Side-chain replacements in a nanobody against 5-carboxymethyl-2-hydroxymuconate isomerase

The target is 5-carboxymethyl-2-hydroxymuconate isomerase from Gammaproteobacteria.

Target sequence: MPHCILEYSQNLEQEVPPVDILEAIKGACIASAIFSVEDIKLRSVPYKSFITGGQEDAFIHVTLRMLSGRTCEQKKRLSHLVLESLTKFSLKDVSFSVEVCDMDRDTYAKKVIHSE

Starting nanobody, numbered sequentially along its chain: EVQLLESGGGEVQPGGSLRLSCAASGFTFSDDSSSWYRQAPGKQREWVSHISKRGRIWYAESVKGRFTISRDNAKNTLYLQMSSLRAEDTAVYYCARFSSSDDEEEYVWGQGTLVTVKP

Computed backbone of the complex, before any changes:
Amino acid sequence: MPHCILEYSQNLEQEVPPVDILEAIKGACIASAIFSVEDIKLRSVPYKSFITGGQEDAFIHVTLRMLSGRTCEQKKRLSHLVLESLTKFSLKDVSFSVEVCDMDRDTYAKKVIHSE
Amino acid sequence: EVQLLESGGGEVQPGGSLRLSCAASGFTFSDDSSSWYRQAPGKQREWVSHISKRGRIWYAESVKGRFTISRDNAKNTLYLQMSSLRAEDTAVYYCARFSSSDDEEEYVWGQGTLVTVKP
């Protein structure tokens, strides 16, 4: 199950609503065809203080945490699709990065409670 | 062995309707989530619709209001009812099964069924 964490420099909120970035990441996860749609979970964290390390004025970093078992090629394609989706916002002077992380299946716990 | 077989494709005029079927063997649709995808010639595979194990439904924006996904558990069959078809809906349509357990890397895809909307 992917947990998708969008970290971004707060100054980007003047250029694009963070929810629009989250929807783009969700679309990329769906396009990858390695997740069930209802299992994709997304959230964002703004950073008020940051250093990009270069001359960029802003950053976007996406961490995709998923259970182990996907192949390297599947994870590589996923990170590529997510990165591509981020570049469509026509943002300038931004550092984009995407990382895909395996979680340990044996120590992961999940429960979903439905109100129905 | 898990297998999916699509049927119901064919030629149709713009504004027409088709119903695609996907028969499953080796698993029960009510135990897993399922999607329809499509691929037009020269284009990347595109998601169309999804139904969860518990019956929640999603649609791509391009088909919302025109397409309906449904599942018949008694027949172990997934459906895609397509109406108001347009030329851009021309594609090979695939059904796919996804495990909700997160233990499955395996995607099970059908062979596809061709839908052609005449110009």

All structures and binding effects described here are computed predictions, not measurements.

The first step is D102R/D103Y, in the binder's CDR3 loop. Asp102 lies near a like charge, target Asp39, and Asp103 grazes target Arg105. The variant's predicted grip is about as tight as before. Arg102 makes a backbone hydrogen bond to target Arg105, while Tyr103 finds no lasting partner. Removing the apparent repulsion brings no net benefit in this pairing, and the starting design remains the template, the best design so far and the basis for the next replacement.

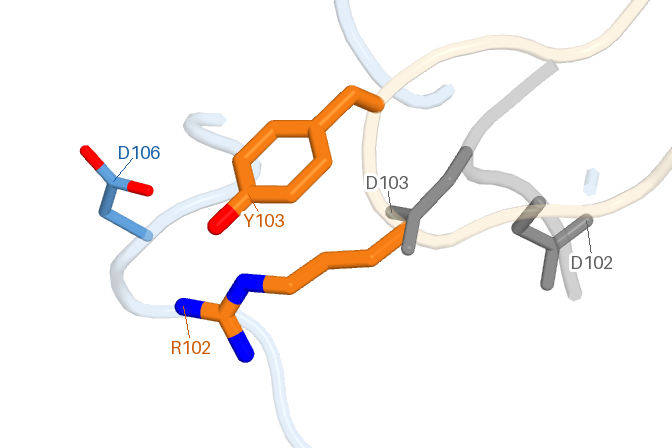
D102R/D103Y near target Asp106, with the old binder laid onto the new pose, old side chains in gray, new ones in orange and target residues in blue. Each close-up shows one of several predicted models, with close polar atoms joined by dashes; a bond that most other predictions lack is treated as absent in the text.

The second step, E105L, replaces a CDR3 glutamate that only brushes target Arg70. Applied to the template, it is predicted to be binding-neutral. Leu105 rests against target Gly69 and Arg105, but this added contact apparently contributes little, and the replacement is not kept.

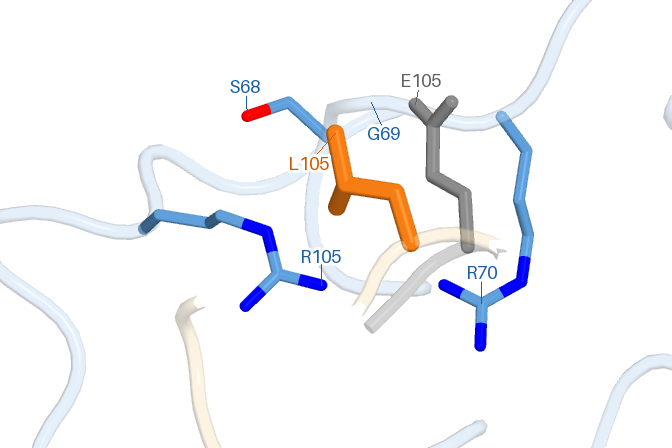
E105L with target Ser68, Gly69, Arg70 and Arg105.

The third step, D102Y, changes only the binder aspartate near target Asp39. In this binder, it does not appreciably alter computed binding. Tyr102 lies against target Met1, Tyr108, Ala109 and Lys110, with hydrogen bonds involving backbone to Arg105 and Lys110. The contacts do not explain why so much new packing yields nothing, and the template is unchanged.

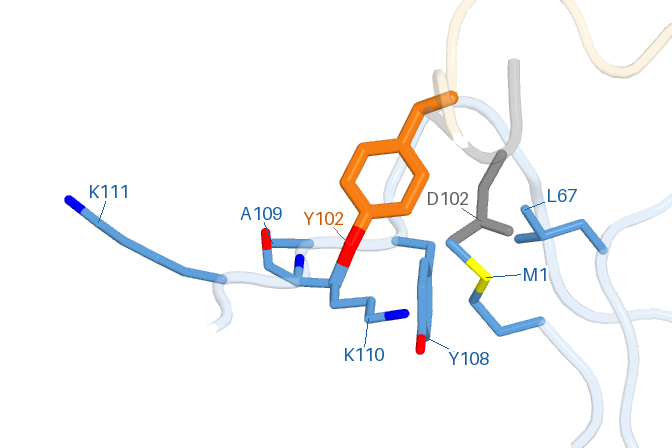
D102Y with target Met1, Leu67, Tyr108, Ala109, Lys110 and Lys111, the old binder laid onto the new pose.

The fourth step is S101D/E105D, again in CDR3. Ser101 has no stable contact with the target, and Glu105 just reaches target Arg70. The variant's modelled grip is tighter than before. Neither aspartate touches the target steadily, so direct contacts do not account for the gain. Added negative charge may suit the target's basic loops, or CDR3 may change shape, but neither replacement can be credited alone. Both enter the template.

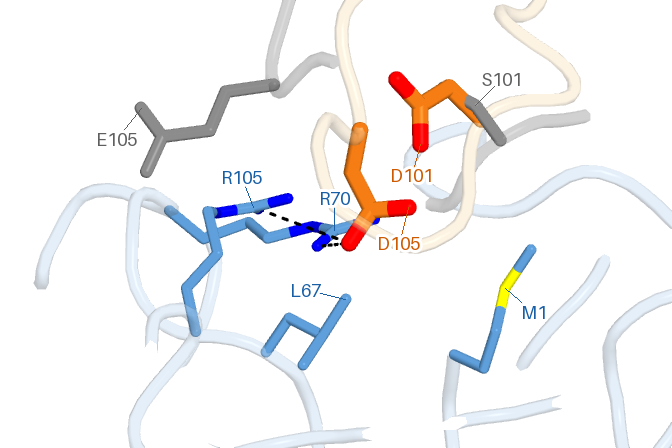
S101D/E105D with target Met1, Leu67, Arg70 and Arg105, the old binder laid onto the new pose.

The fifth step, H50N, is in CDR2. His50 hydrogen-bonds to target Ser36 and Glu38 and fits against both of them and Val37, where a loop runs into a helix. Applied to the template, H50N is predicted to disfavor binding strongly. The variant cannot be placed reliably on the target and is dropped. Asparagine can form hydrogen bonds, but probably lacks the reach and packing surface of the histidine ring.

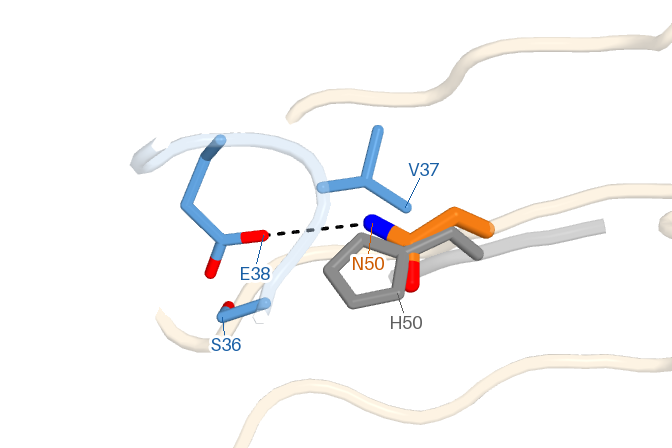
H50N with target Ser36, Val37 and Glu38.

The sixth step, H50Y, exchanges the same histidine, seated against target Ser36, Val37 and Glu38, for a larger ring. In this binder, it greatly reduces predicted binding. Again no dependable binding geometry emerges. An aromatic ring alone seems insufficient, perhaps because tyrosine is too long and cannot reproduce the hydrogen bonds of the ring nitrogens. His50 stays.

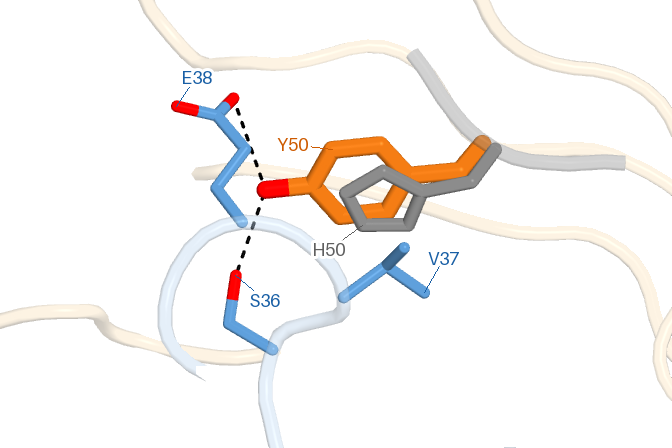
H50Y with target Ser36, Val37 and Glu38.

The seventh step is F98V/Y107D, in CDR3. Phe98 lies against target Phe35 and Ser36, while Tyr107 skims target Ile34. The variant's computed grip is looser than before. Val98 contacts target Ile34 and Phe35 and makes a backbone hydrogen bond to Ser36, and Asp107 hardly reaches target Ala33 and Ile34. Binder Asp101 gains contacts with target Met1 and Asp39, but His50 loses its bond to target Ser36. Either the missing ring at 98 or a charge beside a nonpolar loop could be responsible, and neither replacement is kept.

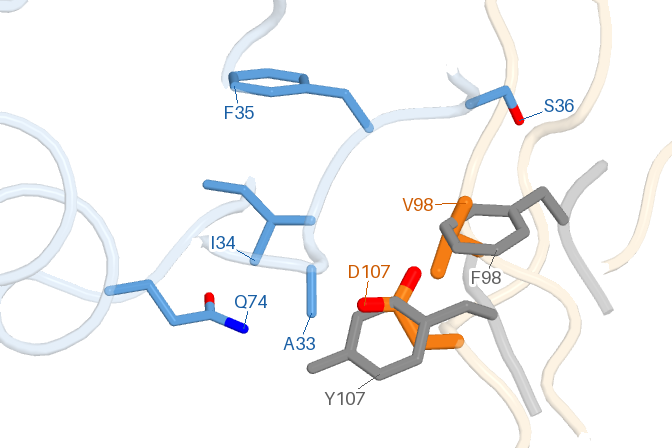
F98V/Y107D with target Ala33, Ile34, Phe35, Ser36 and Gln74.

The eighth step is D102P. In the current template, Asp102 touches target Met1 and remains close to target Asp39. Applied here, the replacement is expected to disfavor binding. Pro102 gives up the Met1 contact and makes a backbone hydrogen bond to target Arg105. Since arginine and tyrosine make a similar bond and are tolerated in the starting design, the cost may come from proline's restriction of the loop backbone. Asp102 is retained.

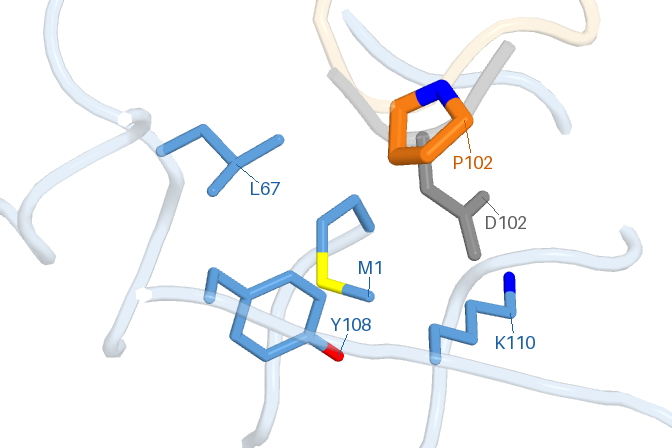
D102P with target Met1, Leu67, Tyr108 and Lys110.

The ninth step, H50D/F98M, alters both the histidine bonded to target Ser36 and Glu38 and the phenylalanine resting on target Phe35 and Ser36. In this binder, the pair sharply reduces modelled binding. No trustworthy arrangement of the complex results, and the template stands. Asp50 would bring a negative charge toward target Glu38, a plausible cause given the other results at 50, although methionine may share the blame.

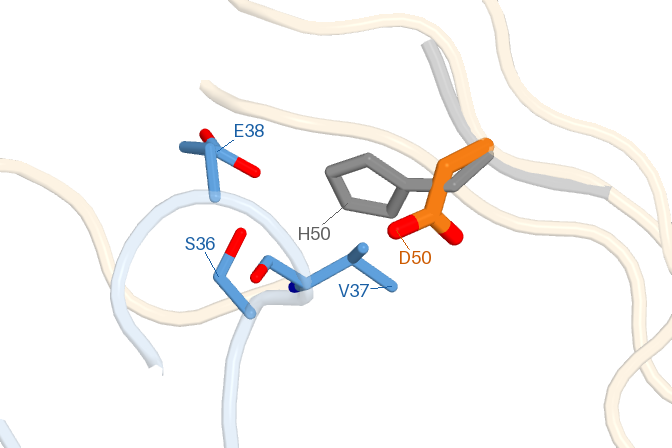
H50D with target Ser36, Val37 and Glu38, the variant laid onto the earlier design's pose.

The tenth step is S52M/D103E. Ser52, in CDR2, sits against target Glu38, and Asp103 lightly touches target Arg105. The variant's predicted grip is far looser than before. Both new residues keep those contacts, but binder Ser33 loses its hydrogen bond to target Ser36, and His50 no longer packs against that serine. A new salt bridge from binder Asp101 to target Lys110 does not compensate. Methionine's bulk may unseat its neighbors, though its effect is not isolated, and the pair is discarded.

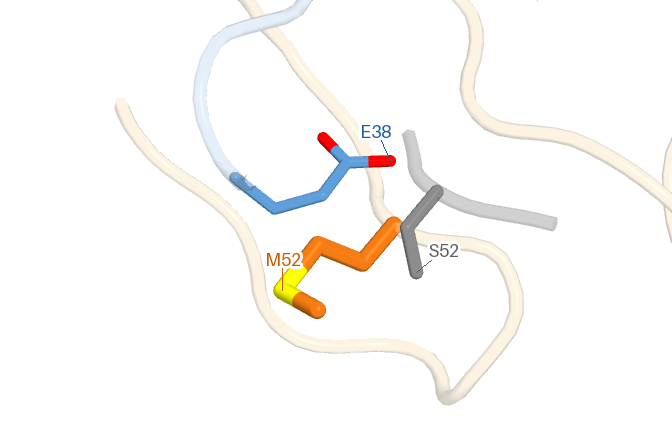
S52M with target Glu38.

The eleventh step, S52N/D103K, changes the same binder residues, next to target Glu38 and Arg105 respectively. Applied to the template, it disfavors binding in the prediction. Asn52 has only marginal contact with Glu38, as does Lys103 with Arg105, while binder Tyr107 settles onto target Ile34. The larger residue at 52 or the charge reversal at 103 could be at fault, and neither is carried forward.

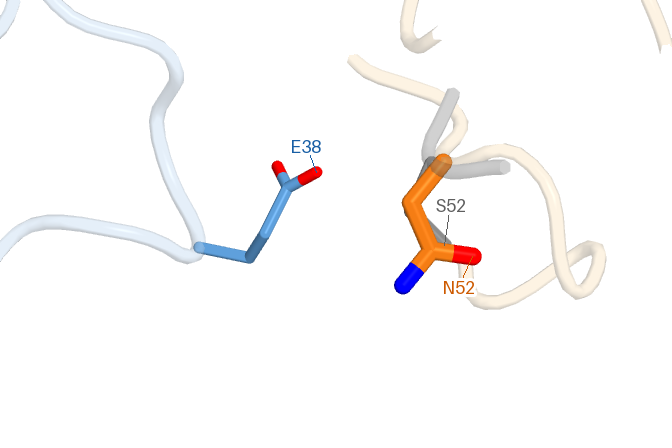
S52N, from the paired replacement, with target Glu38.

The twelfth step makes S52N alone, at the serine adjoining target Glu38. In this binder, it reduces computed binding, so the preceding loss does not require Lys103. Asn52 still lies against Glu38, although binder Asp102 leaves target Met1. Together with the methionine result, this suggests that there is room for only a small side chain at 52. The serine stays.

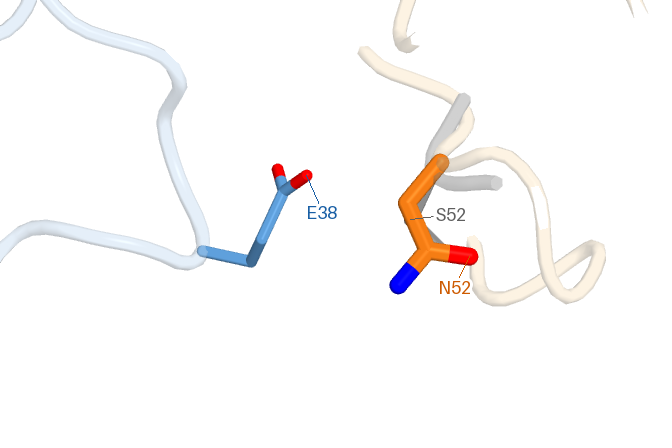
S52N alone with target Glu38.

The thirteenth step is R54K/F98Y. Arg54, in CDR2, leans on target His114, and Phe98 on target Phe35 and Ser36. The variant's grip is predicted to be looser than before. Lys54 scarcely reaches His114, while Tyr98 preserves the ring's contacts and binder Tyr107 gains others with target Ala33 and Phe35. The loss of arginine's flat guanidinium group or the burial of a new hydroxyl might explain the cost. Both replacements are set aside.

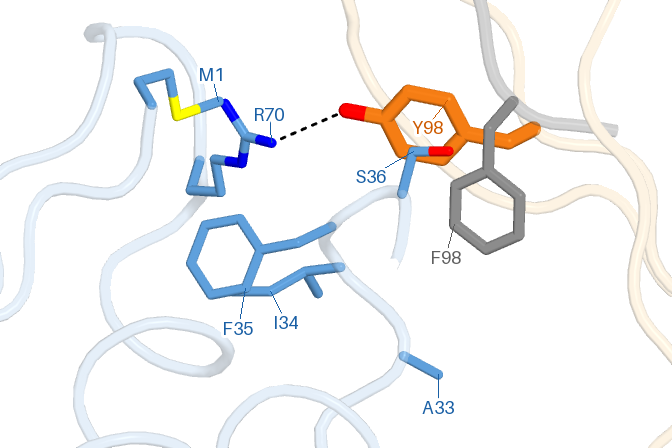
F98Y with target Met1, Ala33, Ile34, Phe35, Ser36 and Arg70.

The fourteenth step, E104I, replaces a CDR3 glutamate in glancing contact with target Arg105. Applied to the template, it is predicted to favor binding. Ile104 nestles against target Ile34 and Arg70, and binder Tyr107 now contacts that isoleucine and hydrogen-bonds to that arginine. A branched hydrocarbon probably suits Ile34 and the nonpolar stem of Arg70 better than a carboxylate, which is costly to remove from water. E104I joins the template.

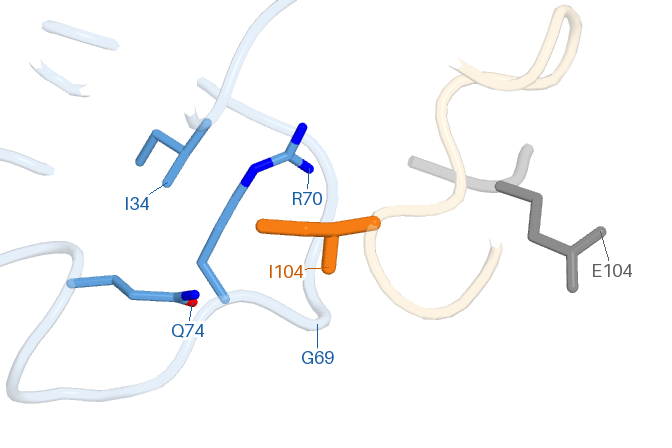
E104I with target Ile34, Gly69, Arg70 and Gln74, the old binder laid onto the new pose.

The fifteenth step is S33D, in CDR1. In this template, Ser33 hydrogen-bonds to target Ser36 and Glu38. Here the replacement greatly reduces expected binding. Asp33 keeps the bond to Ser36 but puts its charge beside Glu38, which loses its hydrogen bond to binder His50. Repulsion within this polar cluster probably outweighs a new salt bridge between binder Asp105 and target Arg70. Ser33 is retained.

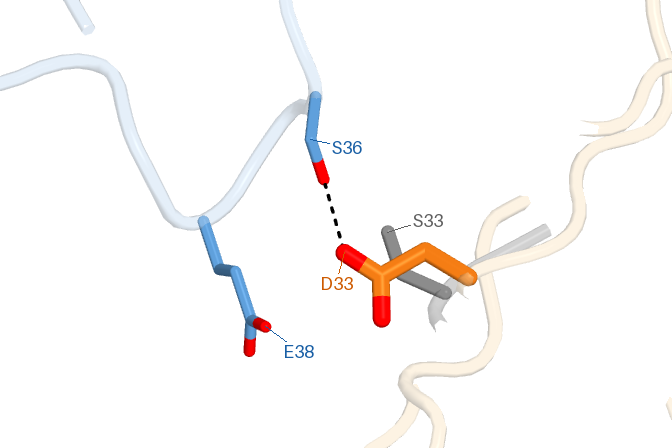
S33D with target Ser36 and Glu38.

The sixteenth step, F98L, changes only the binder ring that covers target Phe35 and Ser36. The variant's modelled grip is much looser than before. Leu98 merely grazes target Ala33, Phe35 and Ser36, and target Arg70 loses its salt bridge to binder Asp102 and its hydrogen bond to binder Tyr107. Hydrophobicity alone appears insufficient: the phenyl ring may both fill this space and brace CDR3. The template keeps Phe98.

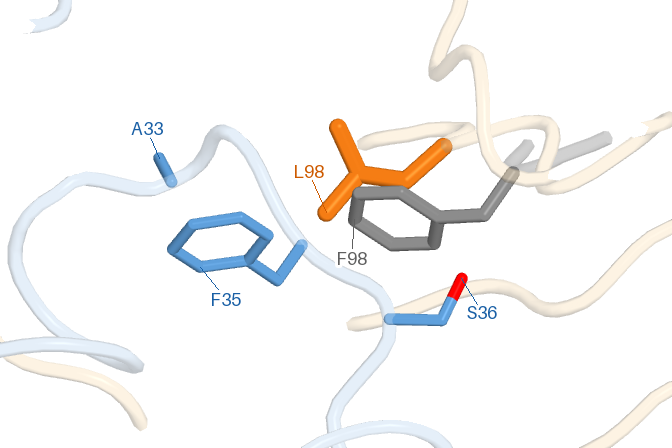
F98L with target Ala33, Phe35 and Ser36.

The seventeenth step is Y107T. This CDR3 tyrosine lies against target Ile34 and hydrogen-bonds to target Arg70. In this binder, Y107T boosts predicted binding. Thr107 instead hydrogen-bonds to the backbone of target Ala33, and binder Phe98 extends its packing to that alanine, suggesting that the smaller residue lets the surfaces close up. Other shifts are mixed: binder Asp102 moves away from target Asp39 as Asp101 approaches it, framework Arg45 nears target Arg77, and His50 loses its bond to target Ser36. Y107T enters the template.

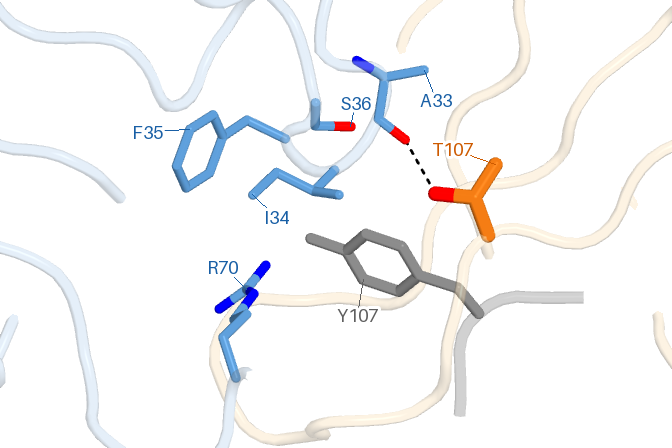
Y107T with target Ala33, Ile34, Phe35, Ser36 and Arg70.

The best design overall carries S101D/E104I/E105D/Y107T. It is predicted to bind far better than the starting nanobody, and its interface is modelled with confidence.

Final sequence: EVQLLESGGGEVQPGGSLRLSCAASGFTFSDDSSSWYRQAPGKQREWVSHISKRGRIWYAESVKGRFTISRDNAKNTLYLQMSSLRAEDTAVYYCARFSSDDDIDETVWGQGTLVTVKP

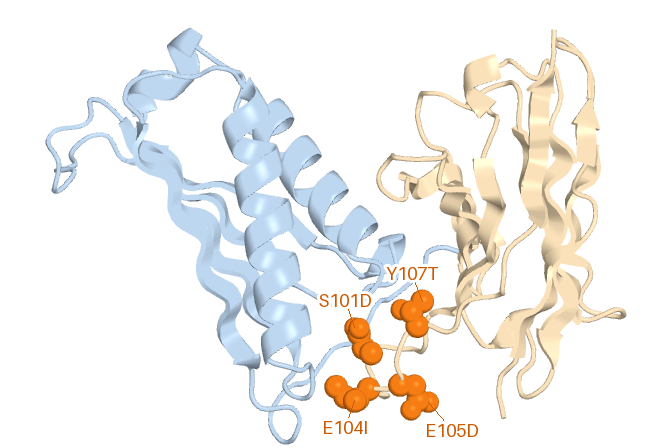
The whole final complex, with the target in pale blue, the binder in pale orange and the side chains that differ from the start as orange spheres.

The predictions favor a binder that closely fits the target stretch from Ile30 to Glu38. Around target Ser36, Val37 and Glu38, they favor histidine at binder position 50 and small, uncharged serines at 33 and 52. Against target Ala33, Phe35 and Ser36, they favor phenylalanine at 98. Binder Tyr37, Trp47, Trp58 and Trp109 add aromatic packing along this stretch, though no step tests them, and Arg54 reaches target His114.

The room for predicted improvement lies in CDR3. Position 104 favors a hydrophobic isoleucine, which ends up against target Gly69 and Arg105, and position 107 a small, polar threonine that bonds to the target backbone. Aspartates at 101 and 105 are favored as a pair, with Asp101 ultimately contacting target Met1 and Arg105 and forming a salt bridge to Lys110. The predictions argue against replacing binder His50 or Phe98, enlarging Ser52, placing proline at 102 or bringing an acid close to target Glu38, and against assuming that more contact alone means tighter binding.